The target is a DUF1128 domain-containing protein from Bacillaceae.

Target sequence, possibly a single domain: MDLSVKSGENVAFMLEQMQKQMQVVNSGVMKPEDYDIEQYDDLKDLHAYVMKKNHFSVRETEGIIQELSDLRKK

Starting nanobody, numbered sequentially along the chain: QVQLQESGGGLVQAGGSLRLSCAASGNSDELIRMGWYRQAPGKEREFVAAIWRGGNARYADSVKGRFTISRDNAKNTVYLQMNSLKPEDTAVYYCASFLPLYWGQGTQVTVSS

A model of the two together, with the target as the first chain:
């Protein structure tokens, strides 16, 4: 995937990768339709942060979920 | 390894305005989200506003329409324009980054009636 290309497919891909990396199931913030081009660059920044980490505490996981929730389009 | 420095706090009459600044230094190019929290005497620290590097912003309900957060990525600086200030806005305002979490030292804002 070339993440420099803004697309709905890349949004879905990034969210799926984050979900797997964080070992999160059934999260309401992993819906690709809640993000569009206006959120893309910020979502990509958060994705890069998450993919650098091998382990997440409960607090870190909750914090990242809150960041995603706050980033969604309203 | 990131340092956050607030400025712009002070004493202002109700209905007035203040502009807070927060300059980030160190490895600040990696800061995704920056924002402001505040803490009034005897209360817990509460969220005020946040802005992502791409310009998306979020506000607490109590400040929507009165406060505006902005960001100058070239200067690694975040601003909080506070208009229509009320005595209940009196607090120490902290600049913060998130993921990773860094805190500034805080700047006092006092709104007199």
């Amino acid at each position: 995937m070339d993440l420099s290309v803004k697309s709905g497919e890349n949004v879905a891909f990034m969210l799926e990768q984050m979900q797997k990396q964080m070992q999160v199931v059934n999260s309401g913030v992993m819906k690709p339709e809640d993000y569009d081009i206006e959120q893309y660059d910020d979502l990509k920044d958060l994705h890069a942060y998450v993919m650098k980490k091998n382990h997440f505490s409960v607090r870190e996981t909750e914090g990242i979920i809150q960041e995603l929730s706050d980033l969604r389009k309203k | 390894q990131v340092q956050l420095q607030e400025s712009g706090g002070g004493l202002v009459q109700a209905g007035g305005s203040l502009r807070l600044s927060c300059a980030a230094s160190g490895n600040s190019d990696e800061l995704i989200r920056m924002g402001w929290y505040r803490q009034a005497p005897g209360k817990e620290r509460e969220f005020v506003a946040a802005i992502w590097r791409g310009g998306n912003a979020r506000y607490a309900d109590s400040v929507k329409g009165r406060f505006t957060i902005s960001r100058d990525n070239a200067k690694n600086t975040v601003y909080l324009q506070m208009n229509s200030l009320k005595p209940e806005d009196t607090a120490v305002y902290y600049c913060a980054s998130f993921l990773p979490l860094y805190w500034g030292q805080g700047t006092q804002v006092t709104v007199s009636s």

The structures and all effects on binding are a prediction model's estimates, and none has been measured.

## Round 1: I32→V, W52→L, L99→Q

One swap goes into each binder loop: I32→V in CDR1, W52→L in CDR2 and L99→Q in CDR3. Together they are expected to reduce affinity relative to the starting design, our first reference. Neither sequence docks convincingly, so there are no reliable contacts to compare. All three swaps remove nonpolar surface, but their effects can't be separated.

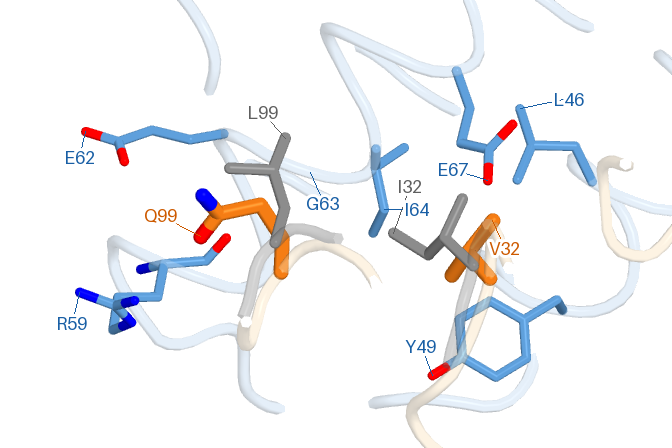
L99→Q and I32→V near target L46, Y49, I64 and E67, with the old binder overlaid on the new pose, old side chains in gray, new ones in orange and target residues in blue. Only one of the repeated predictions is pictured each time, with dashes for its possible hydrogen bonds; the text counts only contacts that most of the models share.

## Round 2: N56→R

With N56→R alone in CDR2, the nanobody is expected to be a weaker binder. A small neutral amide becomes a long, positively charged side chain. The placement on the target is uncertain before and after, which leaves the drop unexplained.

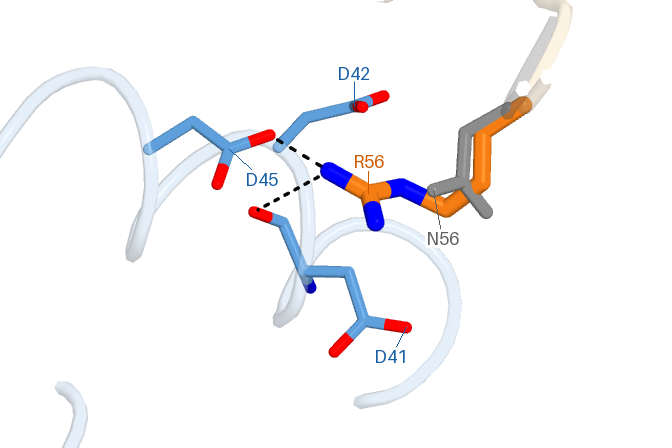
N56→R with target D41, D42 and D45, the old binder superimposed on the new pose.

## Round 3: W52→F, N56→R, R58→H

This round combines W52→F, N56→R and R58→H, all in CDR2, and is inferior by the score. No dependable pose emerges. N56→R is already unfavorable alone, so we learn little about the smaller ring at binder position 52 or the histidine at 58.

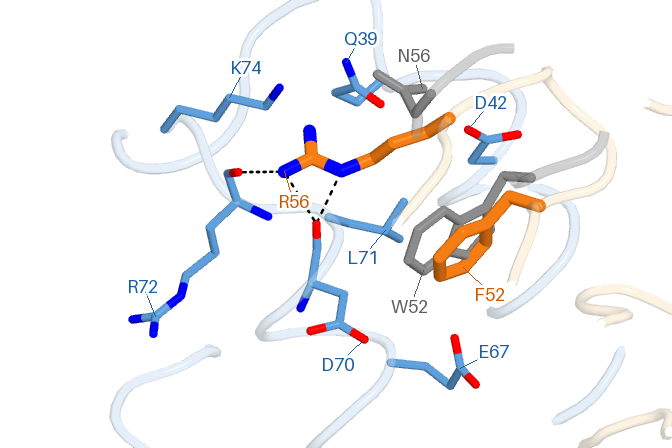
N56→R and W52→F among target residues including D42, E67, D70 and L71.

## Round 4: I32→T

In CDR1, I32→T is expected to reduce affinity. Threonine keeps the branched shape of isoleucine but is smaller and carries a hydroxyl. The position may prefer a hydrophobic side chain, though with both poses unresolved that is only a guess.

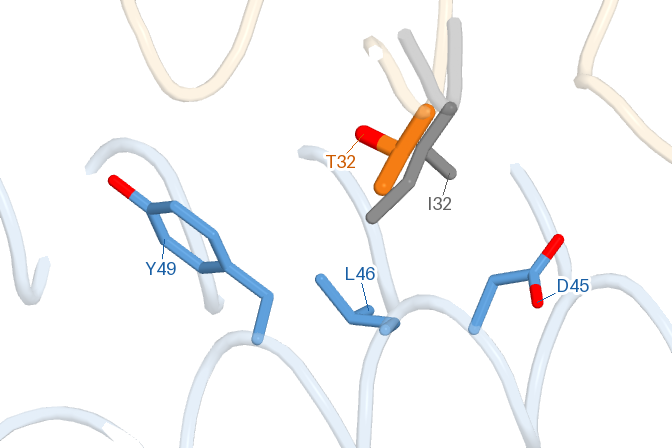
I32→T beside target D45, L46 and Y49.

## Round 5: W52→G, R53→E, N56→Q

The CDR2 variant carrying W52→G, R53→E and N56→Q is expected to bind more weakly. It removes a large ring, reverses a charge and lengthens an amide all at once. The model still can't place the binder reliably, so no single swap can be blamed.

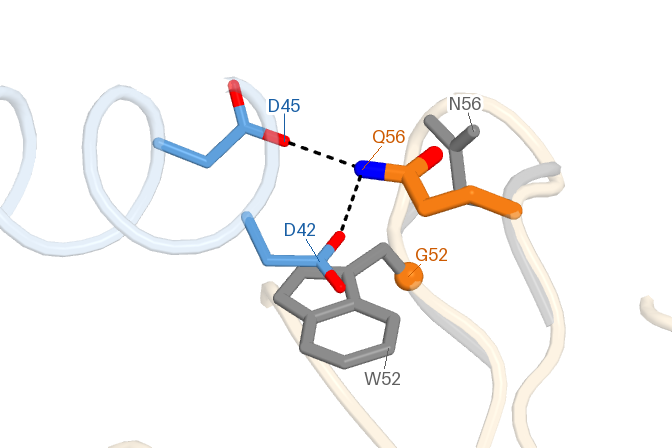
N56→Q and W52→G with target D42 and D45, the old binder overlaid on the new pose.

## Round 6: R33→Y

Putting an aromatic residue into CDR1 with R33→Y gives a design that is inferior by the score. Giving up the charge for a phenol ring does not settle the docking, and there are no trustworthy contacts to say why. The starting design remains the reference.

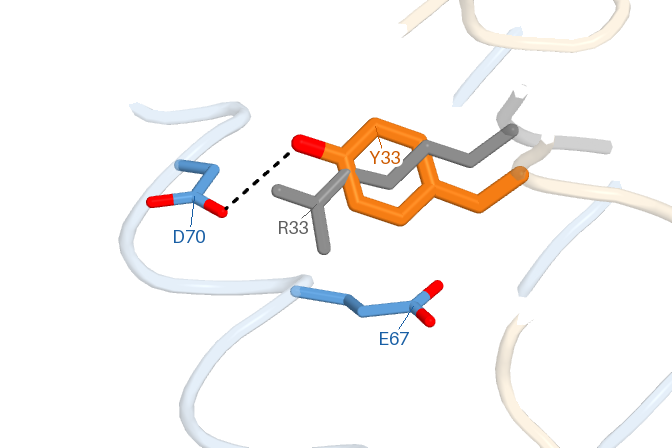
R33→Y next to target E67 and D70.

## Round 7: R33→N, G55→Q, L101→I

Here R33→N in CDR1 comes with G55→Q in CDR2 and L101→I in CDR3. The trio is expected to enhance affinity and becomes the reference.

For the first time, the model places the binder with confidence. Binder N33 hydrogen-bonds to target E67, a natural pairing of an amide donor with a carboxylate. Binder Q55 only grazes target D42, and binder I101 has no consistent partner. N33 is the most plausible contributor, but this round doesn't isolate it.

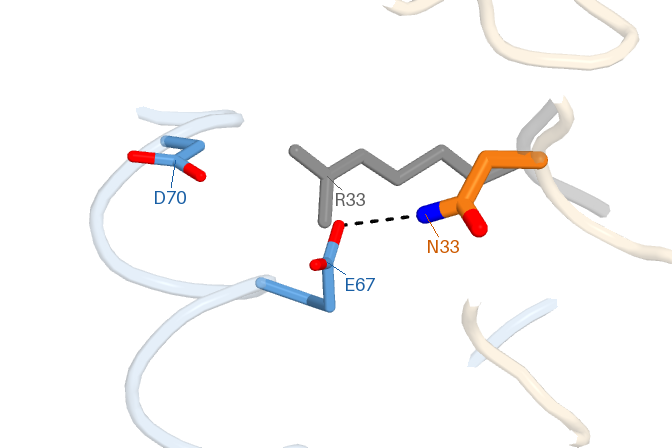
R33→N alongside target E67 and D70.

## Round 8: G54→R

The CDR2 swap G54→R is expected to make a weaker binder. In the reference, binder G54 hydrogen-bonds through its backbone to target D42, and with arginine the whole pose becomes uncertain. A positive charge near an aspartate sounds attractive, but the loop may depend on glycine's small size or backbone freedom.

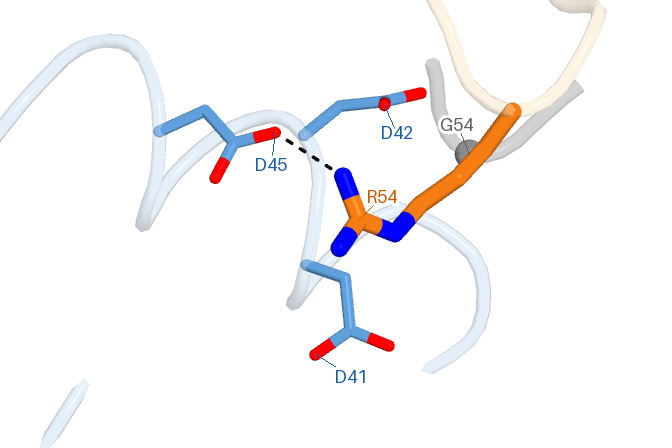
G54→R near target D41, D42 and D45.

## Round 9: Q55→K

One residue along, Q55→K is expected to leave affinity about the same. Lysine brushes target D42 just as lightly as glutamine does and forms no salt bridge. This side chain seems too peripheral for its charge to matter, and the reference keeps Q55.

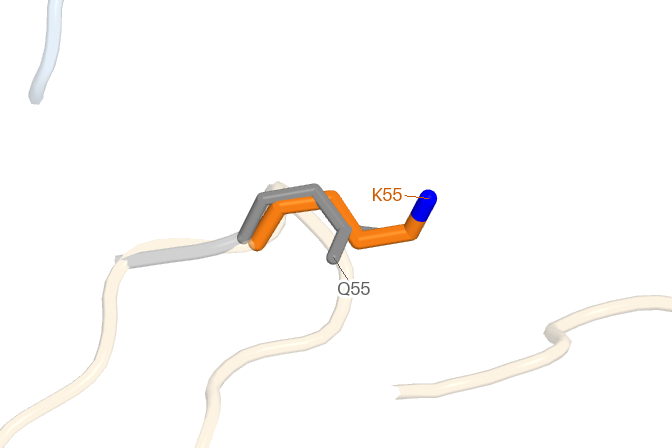
Q55→K, with no target residue close enough to draw.

## Round 10: P100→G

In CDR3, P100→G is expected to enhance affinity greatly, making this the new reference. Binder P100 has only a glancing contact with target Y49, and the glycine has no stable contact at all.

The visible gains are next door. Binder F98 now packs against target L46 and Y49, while binder L99 picks up target G63 and leaves E67. Proline restricts the backbone, so replacing it probably lets the loop seat its two hydrophobic side chains on the less polar part of the target's helices.

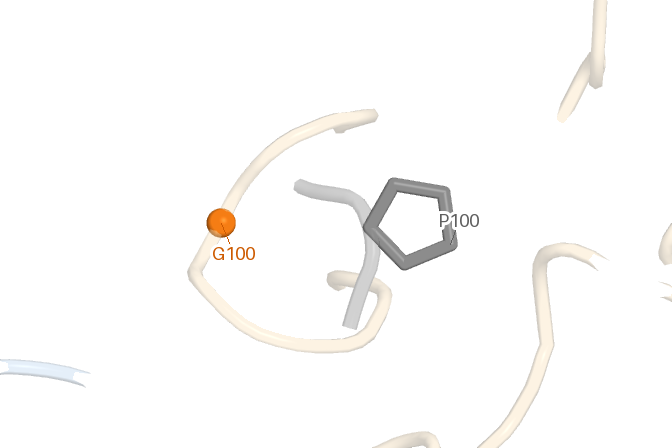
P100→G, with the old binder overlaid on the new pose and no target residue near enough to show.

## Round 11: R53→K, A57→M, F98→E

Combining R53→K and A57→M in CDR2 with F98→E in CDR3 is expected to give a much weaker binder. In the reference, binder R53 forms a salt bridge with target D45, binder A57 has no regular contact, and binder F98 lies against target L46, Y49 and E67. The variant no longer docks reliably.

My main suspect is F98→E, which would put a negative charge on a hydrophobic patch beside another glutamate. The other two swaps could also contribute.

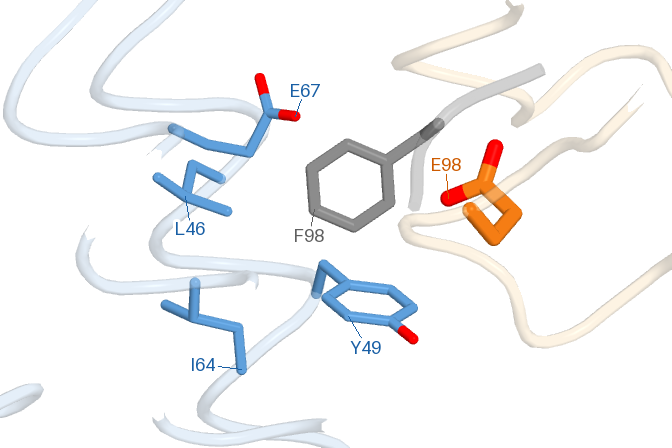
F98→E with target L46, Y49, I64 and E67.

## Round 12: R53→G, F98→L, I101→V

The design with R53→G in CDR2 plus F98→L and I101→V in CDR3 is far inferior by the score. Binder G53 loses the salt bridge to target D45 and merely skims D42. Binder L98 keeps target Y49 but no longer reaches L46 or E67, and binder V101 loses isoleucine's faint touch on Y49.

Binder L99 regains target E67, evidently without making up the difference. The lost charge pair and the reduced packing are both credible causes.

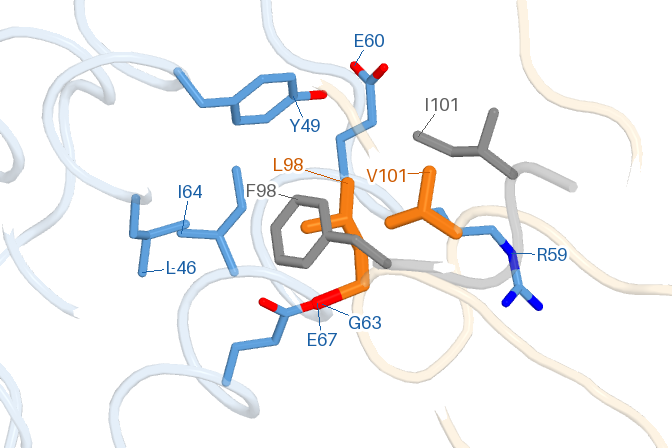
F98→L and I101→V amid target residues including L46, Y49, I64 and E67.

## Round 13: I32→F

Enlarging a CDR1 side chain with I32→F is about level with the reference by the score. Binder I32 rests on target Y49, whereas phenylalanine covers D45, L46 and Y49. Binder E30 also gains contact with target Y49, and binder F98 with target I64.

There is apparently room for a ring, but the extra contacts bring no predicted benefit, so I32 stays.

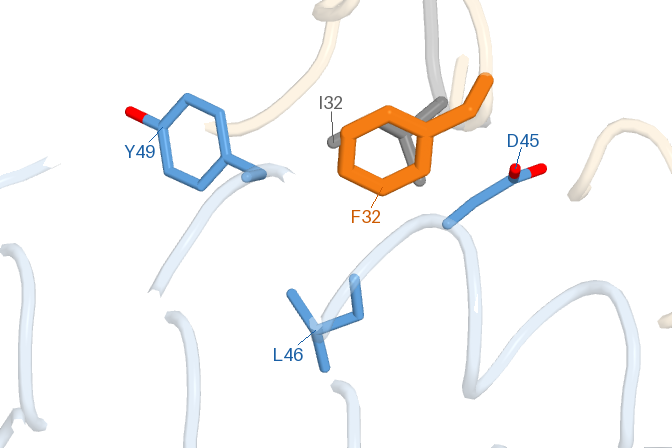
I32→F against target D45, L46 and Y49.

## Round 14: E30→L

Also in CDR1, E30→L is expected to produce a stronger binder and is carried forward as the reference. The glutamate has no lasting contact, while leucine packs on target Y49. A nonpolar side chain suits the tyrosine ring, and removing a negative charge near this acidic surface may help too.

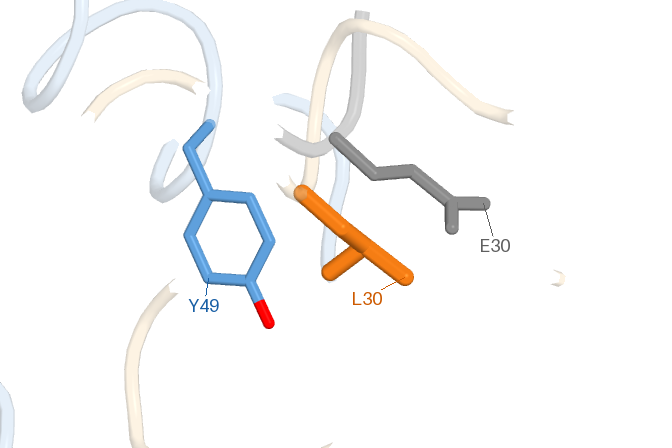
E30→L beside target Y49.

## Round 15: F98→K

On its own, F98→K in CDR3 is expected to reduce affinity sharply. Lysine stays against target E67 and forms a salt bridge with it, but gives up phenylalanine's packing on L46 and Y49.

The neighbors shift too. Binder I32 loses target L46, and binder L99 trades target G63 and I64 for E67. The ring seems to organize a hydrophobic cluster that is worth much more than the new charge pair.

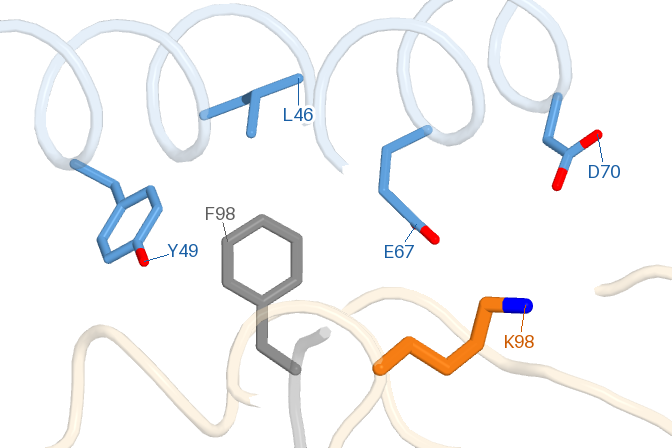
F98→K with target L46, Y49, E67 and D70.

## Round 16: L99→M

The CDR3 swap L99→M is far inferior by the score. Leucine sits against target Y49, G63 and I64. Methionine keeps G63 and I64 but exchanges Y49 for E67, to which it also makes a backbone hydrogen bond. Binder F98 meanwhile loses its contact with target E67.

Both side chains are hydrophobic, so shape is the likely issue. Branched leucine may hold the loop against the tyrosine in a way that linear, flexible methionine cannot.

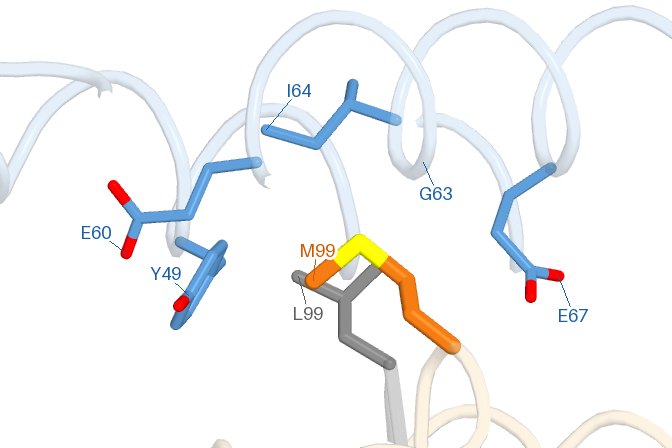
L99→M near target Y49, G63, I64 and E67.

## Round 17: G54→M

With G54→M in CDR2, we get what is expected to be a weaker binder. The backbone hydrogen bond to target D42 survives and methionine adds packing on D41 and D42, but binder L30 comes off target Y49.

Two aspartates are poor partners for a greasy side chain, and the added bulk may nudge the whole binder. Together with the arginine result, this suggests the position is best left small.

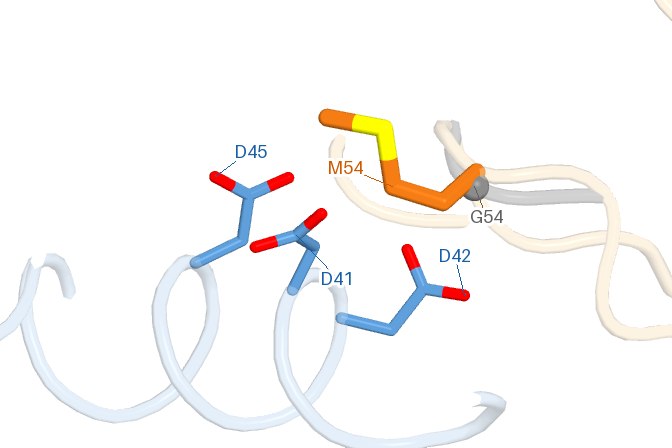
G54→M next to target D41, D42 and D45.

## Round 18: W52→N, G54→P, R58→Y

Making W52→N, G54→P and R58→Y together in CDR2 is expected to reduce affinity severely. In the reference, binder W52 spans target D42, L46, E67 and L71, binder G54 hydrogen-bonds to target D42, and binder R58 packs and forms a salt bridge with target D70. The variant has no reliable pose.

Asparagine can't cover the same area, proline has no backbone NH to donate, and tyrosine lacks the charge. Any of these could be responsible.

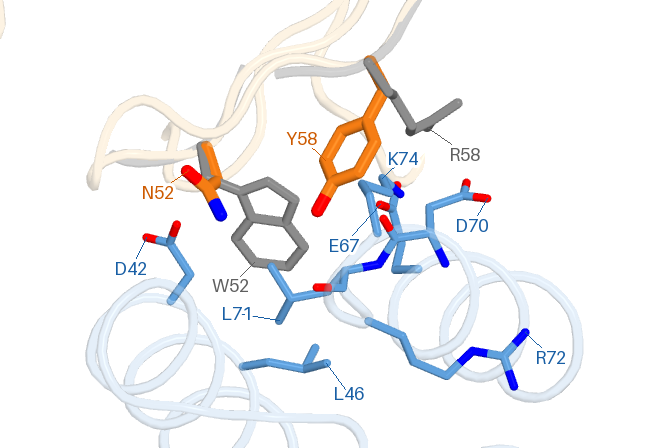
W52→N and R58→Y with target D42, L46, E67, D70 and L71, the variant overlaid on the earlier design's pose.

## Round 19: N33→R

Restoring the original CDR1 residue with N33→R is inferior by the score. Arginine replaces the hydrogen bond to target E67 with packing on that residue and salt bridges to both E67 and D70. However, binder I32 loses target L46.

This isolates one of the round 7 swaps, albeit in a later background, and supports asparagine. Since tyrosine also fares poorly, I infer that a compact side chain fits here with less disturbance to the surrounding packing.

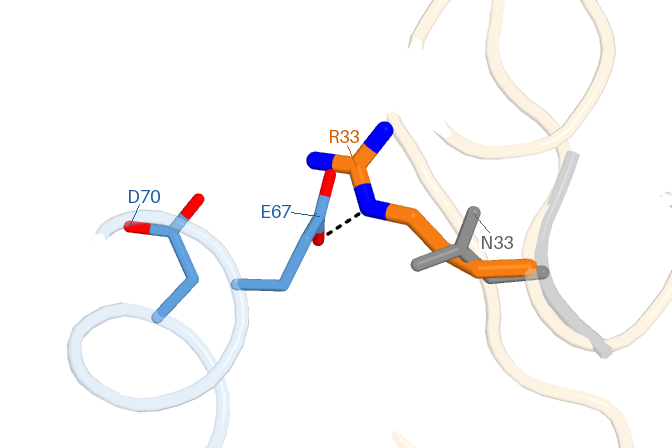
N33→R with target E67 and D70.

## What the target favors

The best design is the round 14 reference, carrying E30→L, R33→N, G55→Q, P100→G and L101→I. It has a confidently modelled interface and is expected to be a much stronger binder than the start.

Its sequence: QVQLQESGGGLVQAGGSLRLSCAASGNSDLLINMGWYRQAPGKEREFVAAIWRGQNARYADSVKGRFTISRDNAKNTVYLQMNSLKPEDTAVYYCASFLGIYWGQGTQVTVSS

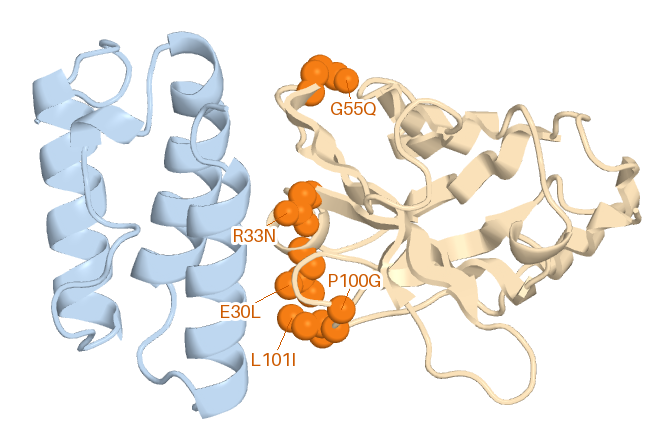
The whole final complex, with the target in pale blue, the binder in pale orange and side chains that differ from the start as orange spheres.

The predictions favor hydrophobic cover over the helical patch formed by target L46, Y49, G63, I64 and L71. On the binder, that means an aromatic F98 and a branched L99, with G100 apparently freeing them to settle. Binder L30 adds packing on target Y49, and position 32 accepts isoleucine or phenylalanine. Binder W52 provides broad coverage, though it is never swapped alone.

Around that patch, the modelled polar pairs are binder R53 with target D45, binder R58 with target D70, and binder D29 with target K52, none of them tested individually. Compact residues are favored at three other sites: binder N33 bonds to target E67, binder G54 to target D42, and binder N56 to both D42 and the backbone of target E38, while also touching L71.

The predictions argue against adding positive charge just because the target is acidic, since arginine at binder position 33, 54 or 56 and lysine at 98 all score worse. They also disfavor bulk at 54, threonine at 32, methionine at 99 and proline at 100. Above all, they favor keeping the packing on target L46 and Y49, even when giving it up would buy a salt bridge or hydrogen bond.